Engineer: The target is phosphopantetheine adenylyltransferase from the Terrabacteria group: MKVVYPGSFDPVTNGHMDIILRAAKIFDEVVVCILRNNSKRYLFDVNERIELLEELLYDYDNVKVVNYSGLLIDFVEENNIDAIIRGIRAISDYETELQYAQMNKFYSKTKVETMFMVAQPEMSYLSSSIVKEIASFGRDVSSLVPENVAKKIKDKFK

The starting minibinder is: DEDDESNLSEDEDEFLREEMYGLYKLHNKRVQESLSPEQKRIAKKYFKAFLRQIKGKNAKGMARIEKRLHAAFQAELRAKGLPLQ

The two are predicted to dock like this:
């Protein structure tokens, strides 16, 4: 079973990594898909996000990092994806996640299913937005993100 | 206000907003492919209203606006004796 885990990953957090690595133990192939959209200013450009993720995931033979512009369902159809993975946390918008899953199924040719992975309790309030906020105050984020991200994030706020 | 984009606290909500926006655009395109010229004119009017009203709204607000405008679209079709969608 080949699955896609979509997100902005701006930056990738320990919460994202937890989901990726748990999915890699369950599924035959995990595609970490940086979905690019045109309305948001990113802290890290797409090449930086790819590089950070590839450094973390190099040793995982069944994990691939890609970027994509367009609807997730187009990527799903073009790449023979069997299911979509989404993380669910205490701070998630459950109603909108449900609607997103329903629309992806309805409008995809493959009627792709969405599988939700529940965040570990210690990660349930962690987000890229929280990381960026803490870093913008000059506080250390090394406990919230991978080490390579922690180093790079200091450069973005100085 | 929980519907406003300015009250967003999470990257995942912004991700959802952009993906849902793209899916609503796809929905509108596919619906219009099956419409008569008069139905298309009405559908385009409500889609323009949708695009205008979702400015500054998060994914939850967009969903609420879409539901309301879809109902208004159907009501206008019914009032004009046109096939419903």
């Amino acid at each position: 079973m080949k699955v896609v885990y979509p997100g902005s990953f701006d930056p990738v957090t320990n919460g994202h990594m937890d989901i990726i690595l748990r999915a890699a133990k369950i599924f035959d192939e995990v595609v970490v898909c940086i979905l690019r959209n045109n309305s948001k200013r990113y802290l890290f450009d797409v090449n930086e996000r790819i590089e950070l993720l590839e450094e973390l995931l190099y040793d995982y033979d069944n994990v691939k990092v890609v970027n994509y512009s367009g609807l997730l369902i187009d990527f799903v159809e073009e790449n023979n994806i069997d299911a979509i993975i989404r993380g669910i946390r205490a701070i998630s918008d459950y109603e909108t996640e449900l609607q997103y899953a329903q629309m992806n199924k309805f409008y995809s040719k493959t009627k792709v299913e969405t599988m939700f992975m529940v965040a570990q309790p210690e990660m349930s309030y962690l987000s890229s937005s929280i990381v960026k906020e803490i870093a913008s105050f000059g506080r250390d984020v090394s406990s919230l993100v991978p080490e390579n991200v922690a180093k790079k994030i200091k450069d973005k706020f100085k | 206000d929980e519907d406003d984009e300015s009250n967003l606290s999470e990257d995942e909500d912004e991700f959802l907003r952009e993906e849902m926006y793209g899916l609503y655009k796809l929905h509108n395109k596919r619906v219009q492919e099956s419409l008569s010229p008069e139905q298309k004119r009405i559908a385009k009017k409500y889609f323009k209203a949708f695009l205008r009203q979702i400015k500054g709204k998060n994914a939850k607000g967009m969903a609420r606006i879409e539901k309301r405008l879809h109902a208004a679209f159907q009501a206008e079709l019914r009032a004009k004796g046109l096939p419903l969608q």

Analyst: Every structure and every effect discussed here is a computed prediction, not a measurement.

Engineer: What do N7D in a binder loop, and M20I and N28H in its first helix, do?

Analyst: Predicted affinity rises, and this variant becomes the baseline. Of these binder positions, only 20 steadily touches the target. Ile20 lies against target Gln99, Tyr100 and Met103, just as methionine does. A stiffer, branched side chain may suit that patch, but the substitutions arrive together, so none can take the credit.

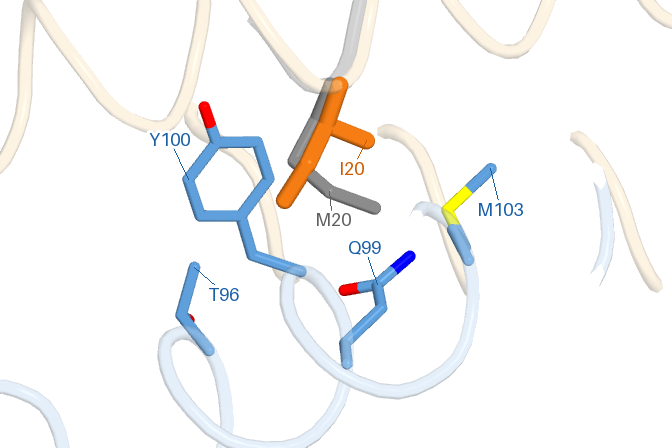
M20I beside target Gln99, Tyr100 and Met103, with the old side chain gray, the new one orange and target residues blue. Dashes in these pictures mark polar contacts in a single prediction; only those that persist from model to model count as bonds in the text.

Engineer: What about S9D in the loop, with E18H and E19Q in the first helix?

Analyst: The modelled interaction gets stronger, so these join the baseline too. Binder Asp9 trades serine's backbone hydrogen bond to target Ser129 for a salt bridge with Arg89 and packing against Ile91 and Ser127. Binder Gln19 keeps glutamate's hydrogen bonds to target Tyr100 and the Leu72 backbone, and adds the Gly70 backbone, plausibly because an amide can donate as well as accept. Position 18 still rests on target Asn37.

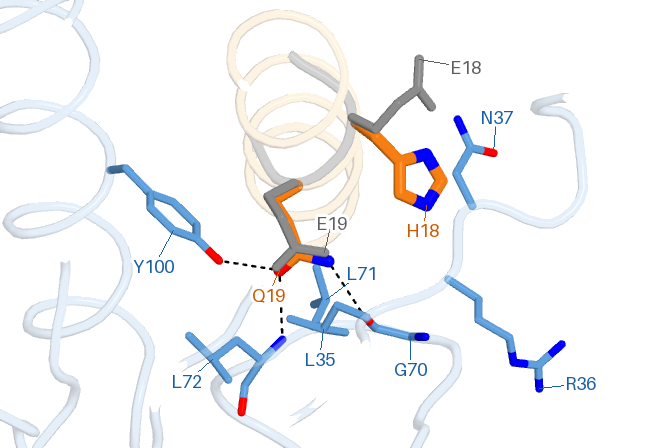
E19Q and E18H with target Asn37, Gly70, Leu72 and Tyr100.

Engineer: How does L23G fare alongside A59G and K60L in the third helix?

Analyst: Predicted affinity falls sharply. Binder Leu23 nestles among target Leu71, Ile73, Tyr100, Met103 and Tyr107, a hydrophobic patch that glycine has no side chain to fill. Binder Gly59 only grazes target Thr96, and Leu60 gives up lysine's salt bridge to target Asp93. Each loss could contribute.

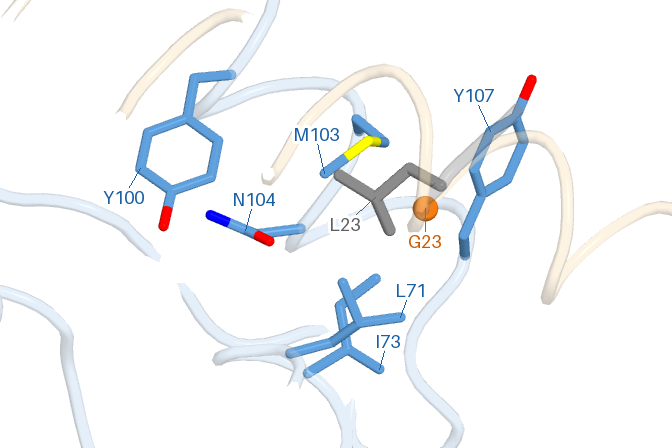
L23G amid target Leu71, Ile73, Tyr100, Met103 and Tyr107.

Engineer: And D9Y, E10D and E12L, around the start of the first helix?

Analyst: The modelled interaction gets much weaker. None of the new side chains holds a steady contact. The binder loses the salt bridges from Asp9 to target Arg89 and from Glu12 to target Arg86, along with Glu10's backbone hydrogen bond to target Ser129. These arginines appear to favor acidic partners.

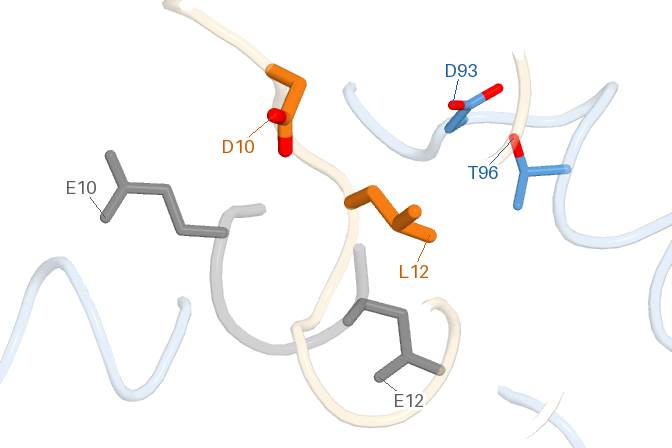
E12L and E10D near target Asp93 and Thr96, with the old binder laid onto the new pose.

Engineer: What happens with L23F, H27L and R30I, farther along that helix?

Analyst: There is a large fall in predicted affinity. The binder cannot be placed reliably, so its new contacts are unknown. In the baseline, binder His27 and Arg30 hydrogen-bond to target Tyr107, which leucine and isoleucine side chains cannot do. Phenylalanine might also fit poorly where binder Leu23 sits.

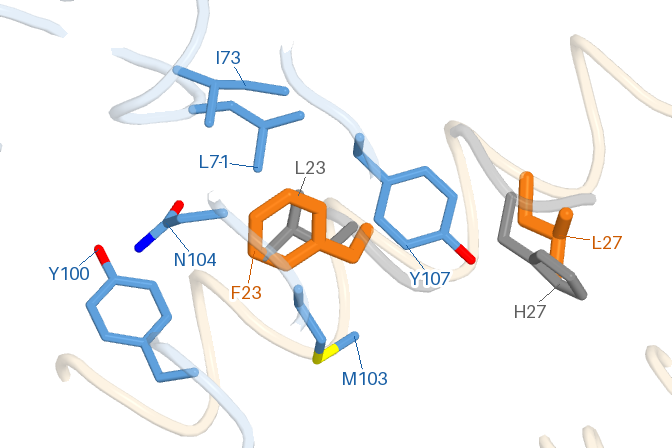
L23F and H27L with target Leu71, Met103 and Tyr107.

Engineer: Suppose the substitutions are L8Y, H18D and, in the second helix, K48D?

Analyst: Predicted affinity is essentially unchanged, and the baseline stays. Binder Tyr8 lacks leucine's contacts with target Ile91 and Ser127. Binder Asp18 gains a hydrogen bond to target Asn37 as binder Glu14 loses its own, and position 48 has no steady contact either way. The changes may offset each other, or simply matter little.

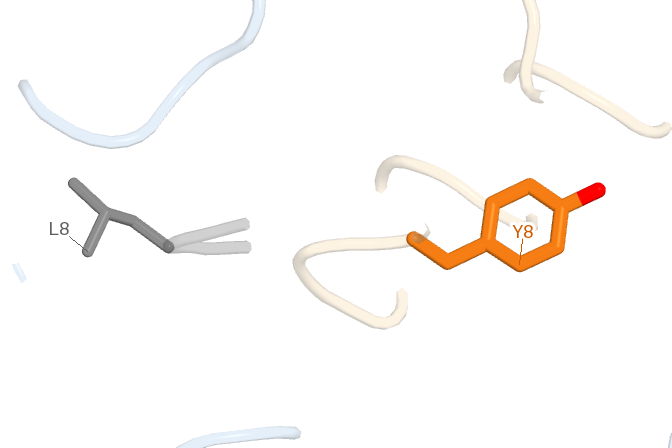
L8Y with the old binder overlaid on the new pose and no target residue near enough to draw.

Engineer: Where do D9K, D13E and L23S lead?

Analyst: To a far weaker modelled interaction. Binder Lys9 reverses the charge that pairs with target Arg89, and that salt bridge disappears. Small, polar Ser23 in the binder merely brushes the patch that leucine fills, much as glycine does. Binder Glu13 finds no lasting partner.

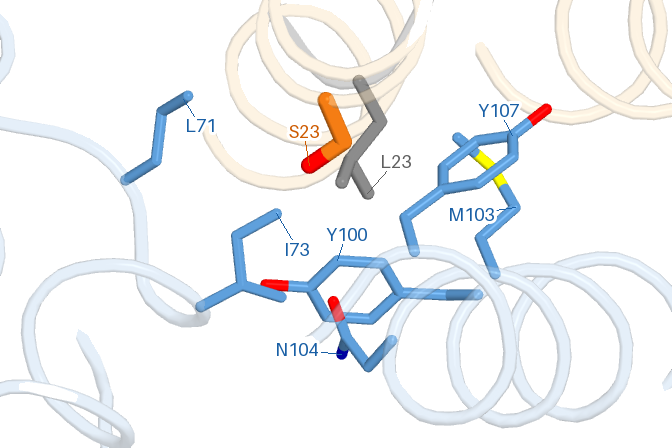
L23S facing target Leu71, Ile73, Met103 and Tyr107.

Engineer: What is the effect of D11E, E12M and A59M?

Analyst: Predicted affinity falls steeply. Binder Asp11 forms salt bridges with target Lys40 and Lys132, whereas the longer glutamate meets target Ser8, Asp10 and Ser128. Keeping a charge need not keep its partners. Binder Met12 touches target Ser92 instead of pairing with Arg86, while position 59 stays against target Thr96. The lost charge pairs are a likely cause.

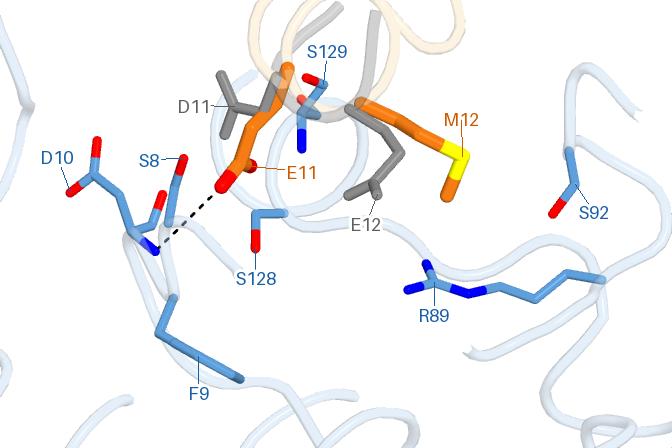
D11E and E12M near target Ser8, Asp10, Ser92 and Ser128.

Engineer: How about E14D, L16P and H18R, all in the first helix?

Analyst: They make the modelled interaction much weaker, and the binder shifts. Its Leu16 lies across target Thr96, Glu97 and Tyr100; proline retains only Tyr100 and, lacking a backbone NH, may distort the helix. The binder's shorter Asp14 loses target Asn37 and Lys40, although its Arg18 still touches Asn37.

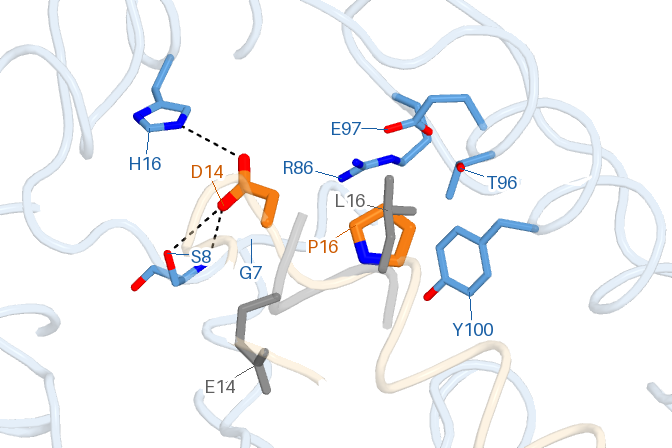
L16P and E14D with target Arg86, Thr96, Glu97 and Tyr100.

Engineer: What comes of D13Y with K60Y and A63T in the third helix?

Analyst: Predicted affinity falls. Binder Tyr60 packs against target Glu95 and hydrogen-bonds to it, binder Thr63 gains a hydrogen bond to target Gln99, and binder Tyr13 makes no stable contact. The gains perhaps fail to repay the lost salt bridge between binder Lys60 and target Asp93, but the contacts do not settle it.

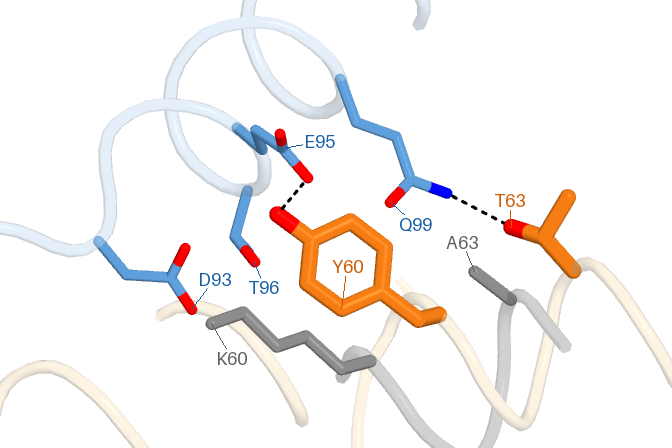
K60Y and A63T beside target Asp93, Glu95 and Gln99.

Engineer: And the variant carrying L8Q, F15Y and R30H?

Analyst: Its modelled interaction is far weaker. Binder Tyr15 keeps phenylalanine's target neighbors, Pro6, Gly7, Leu35, Arg86 and Tyr100, though its hydroxyl may be awkward to bury there. The cause could equally lie elsewhere: binder Gln8 and Asp9 both let go of target Ile91 and Ser127, the bridge to target Arg89 from Asp9 breaks, and binder His30 lacks arginine's hydrogen bond to the target's Tyr107 backbone.

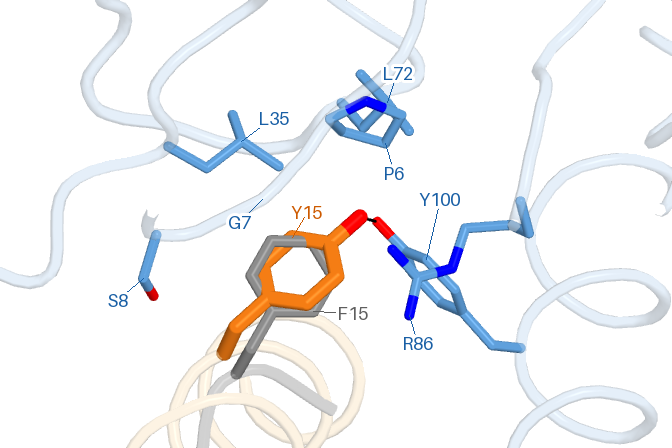
F15Y among target Pro6, Gly7, Leu35, Arg86 and Tyr100.

Engineer: What do L8I, E14K and I20W give?

Analyst: Much lower predicted affinity. Binder Trp20 touches target Gln99 and Met103 but leaves Tyr100, suggesting that the ring cannot settle where isoleucine does. Binder Lys14 loses the hydrogen bond to target Asn37 and brings a positive charge beside Lys40. Binder Ile8 loses leucine's hold on target Ile91.

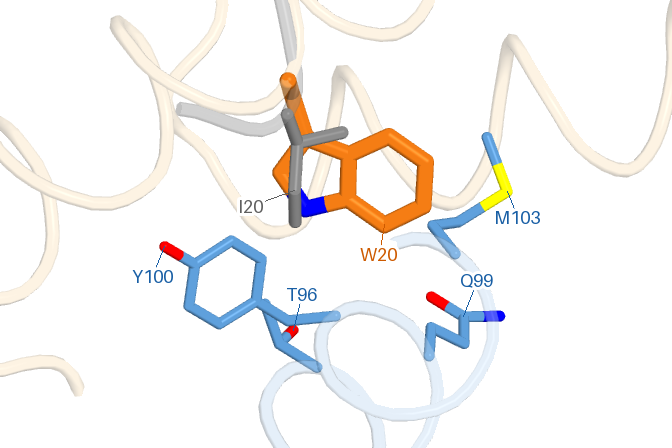
I20W next to target Gln99, Tyr100 and Met103.

Engineer: How does the binder respond to H18L, I20Y and R30V?

Analyst: The modelled interaction weakens greatly. Like tryptophan, binder Tyr20 exchanges target Tyr100 for Met103, which hints that large aromatics fit poorly here, though neither appears alone. Binder Val30 loses the hydrogen bond to the target's Tyr107 backbone, while binder Leu18 stays against target Asn37.

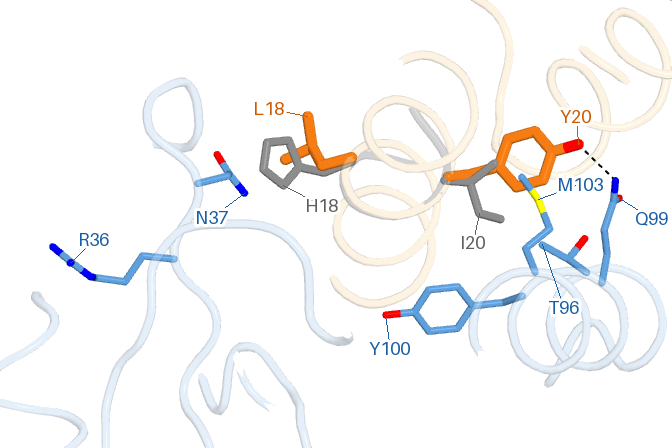
I20Y and H18L with target Asn37, Gln99, Tyr100 and Met103.

Engineer: What about L8K, D11S and Q19M?

Analyst: Predicted affinity drops a long way. Binder Ser11 preserves the backbone hydrogen bond to target Ser129 but has no charge for Lys40 and Lys132. Binder Met19 lies against target Leu35 and Tyr100 without glutamine's hydrogen bonds, and binder Lys8 has no steady partner. Packing alone seems a poor replacement for these polar contacts.

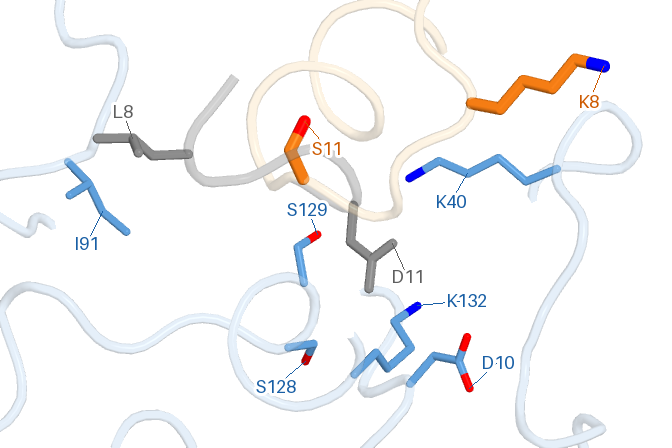
D11S and L8K near target Lys40, Ile91, Ser129 and Lys132.

Engineer: How do D13K, L16R and L23M compare with the baseline?

Analyst: The modelled interaction gets weaker. Binder Arg16 gains a salt bridge with target Glu97 but sits near the like-charged Arg86. Binder Met23 covers leucine's patch and reaches target Asn104, while binder Lys13 makes no steady contact. Nearby, binder Tyr24 and His27 lose their hydrogen bonds to target Gln99 and Tyr107. Those losses and the repulsion may outweigh the gains.

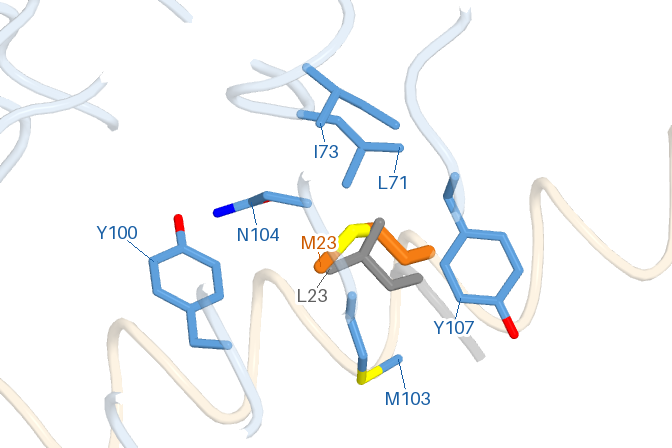
L23M amid target Leu71, Ile73, Met103, Asn104 and Tyr107.

Engineer: What follows from D11E, Q19V and L26M?

Analyst: A steep fall in predicted affinity, with a placement too uncertain to read contacts from. Judging from the baseline, valine cannot supply the side-chain hydrogen bonds of binder Gln19, and binder Glu11 may again miss the target's lysines. Binder Leu26 rests on target Leu71 and Tyr107; whether methionine does is unknown.

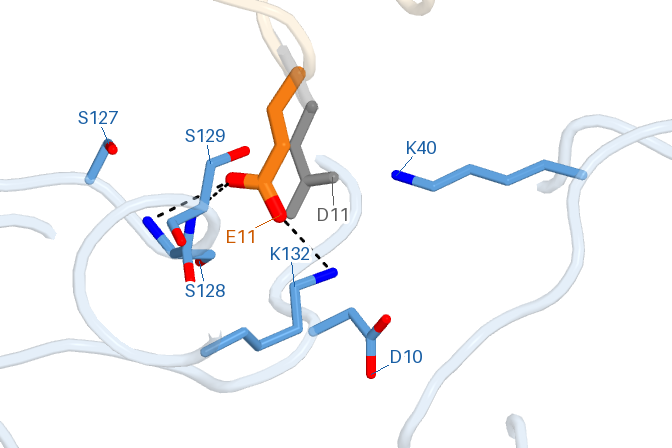
D11E with target Asp10, Lys40, Ser129 and Lys132.

Engineer: And E12L, L16E and Q19L?

Analyst: The modelled interaction is much weaker, and no dependable arrangement emerges. By inference from the baseline, the leucines remove the binder's charge for target Arg86 and its amide for the target backbone at Gly70 and Leu72. Binder Glu16 would also place an acid beside target Glu97.

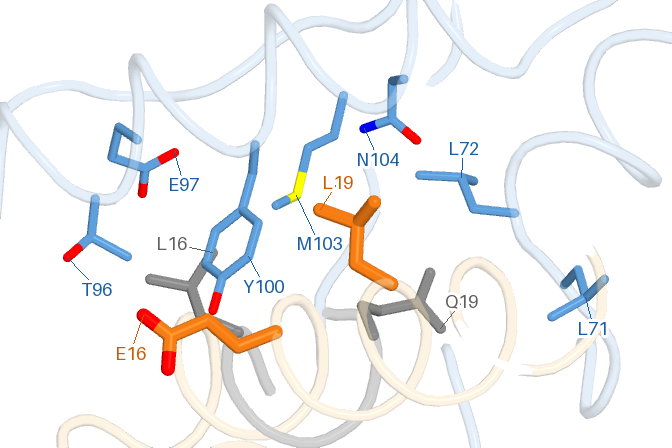
Q19L and L16E near target Leu72, Thr96, Glu97 and Tyr100.

Engineer: What do Y21L, A49K and E66Q do, one in each helix?

Analyst: Predicted affinity rises, making this the new baseline. None of these positions steadily touches the target before or after. Elsewhere, binder Asp11 adds a hydrogen bond and packing with target Ser129, while binder Glu10 loses its backbone bond there. Binder Glu12 gains a salt bridge with target Arg89. The helices may settle differently, but direct contacts do not explain the result.

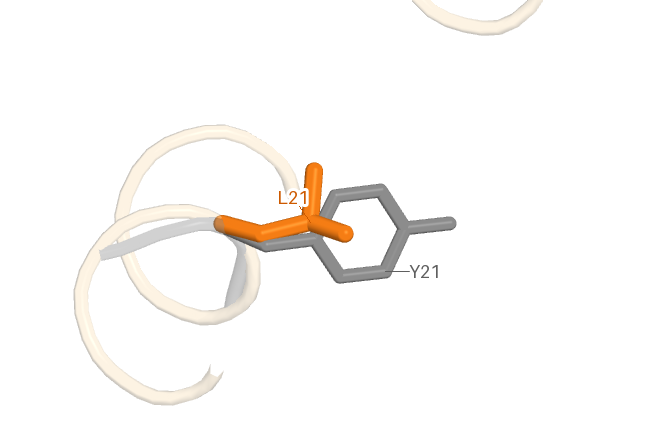
Y21L, with no target residue near enough to draw.

Engineer: Which design is best overall?

Analyst: That variant, whose predicted affinity is far above the starting design's and whose interface is modelled with confidence. It carries N7D, S9D, E18H, E19Q, M20I, Y21L, N28H, A49K and E66Q.

Its sequence is: DEDDESDLDEDEDEFLRHQILGLYKLHHKRVQESLSPEQKRIAKKYFKKFLRQIKGKNAKGMARIQKRLHAAFQAELRAKGLPLQ

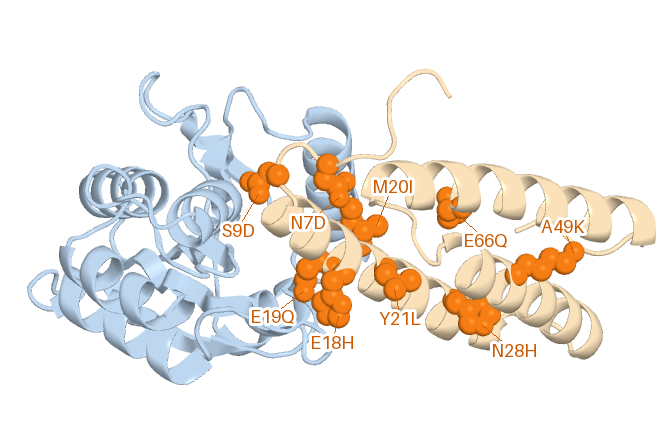
The whole final complex, with the target pale blue, the binder pale orange and side chains that differ from the start as orange spheres.

Engineer: What does this target want from a binder?

Analyst: The predictions favor an interface carried mainly by the first helix, with acids around its start: binder Asp9 for target Arg89, Asp11 for target Lys40 and Lys132, Glu12 for target Arg86 and Arg89, and Glu14 for target Asn37 and Lys40. Around target Tyr100, they favor the binder's hydrophobic Phe15, Leu16, Ile20 and Leu23, with its Gln19 amide reaching the target backbone. Farther out, binder Tyr24 hydrogen-bonds to target Gln99, binder His27 and Arg30 to target Tyr107, and binder Lys60 pairs with target Asp93.

They disfavor removing those acids, lengthening Asp11, shrinking Leu23, making position 19 nonpolar, placing proline or a charge at 16, or placing a large aromatic at 20. Because every variant combines substitutions, each of these binder preferences remains an inference.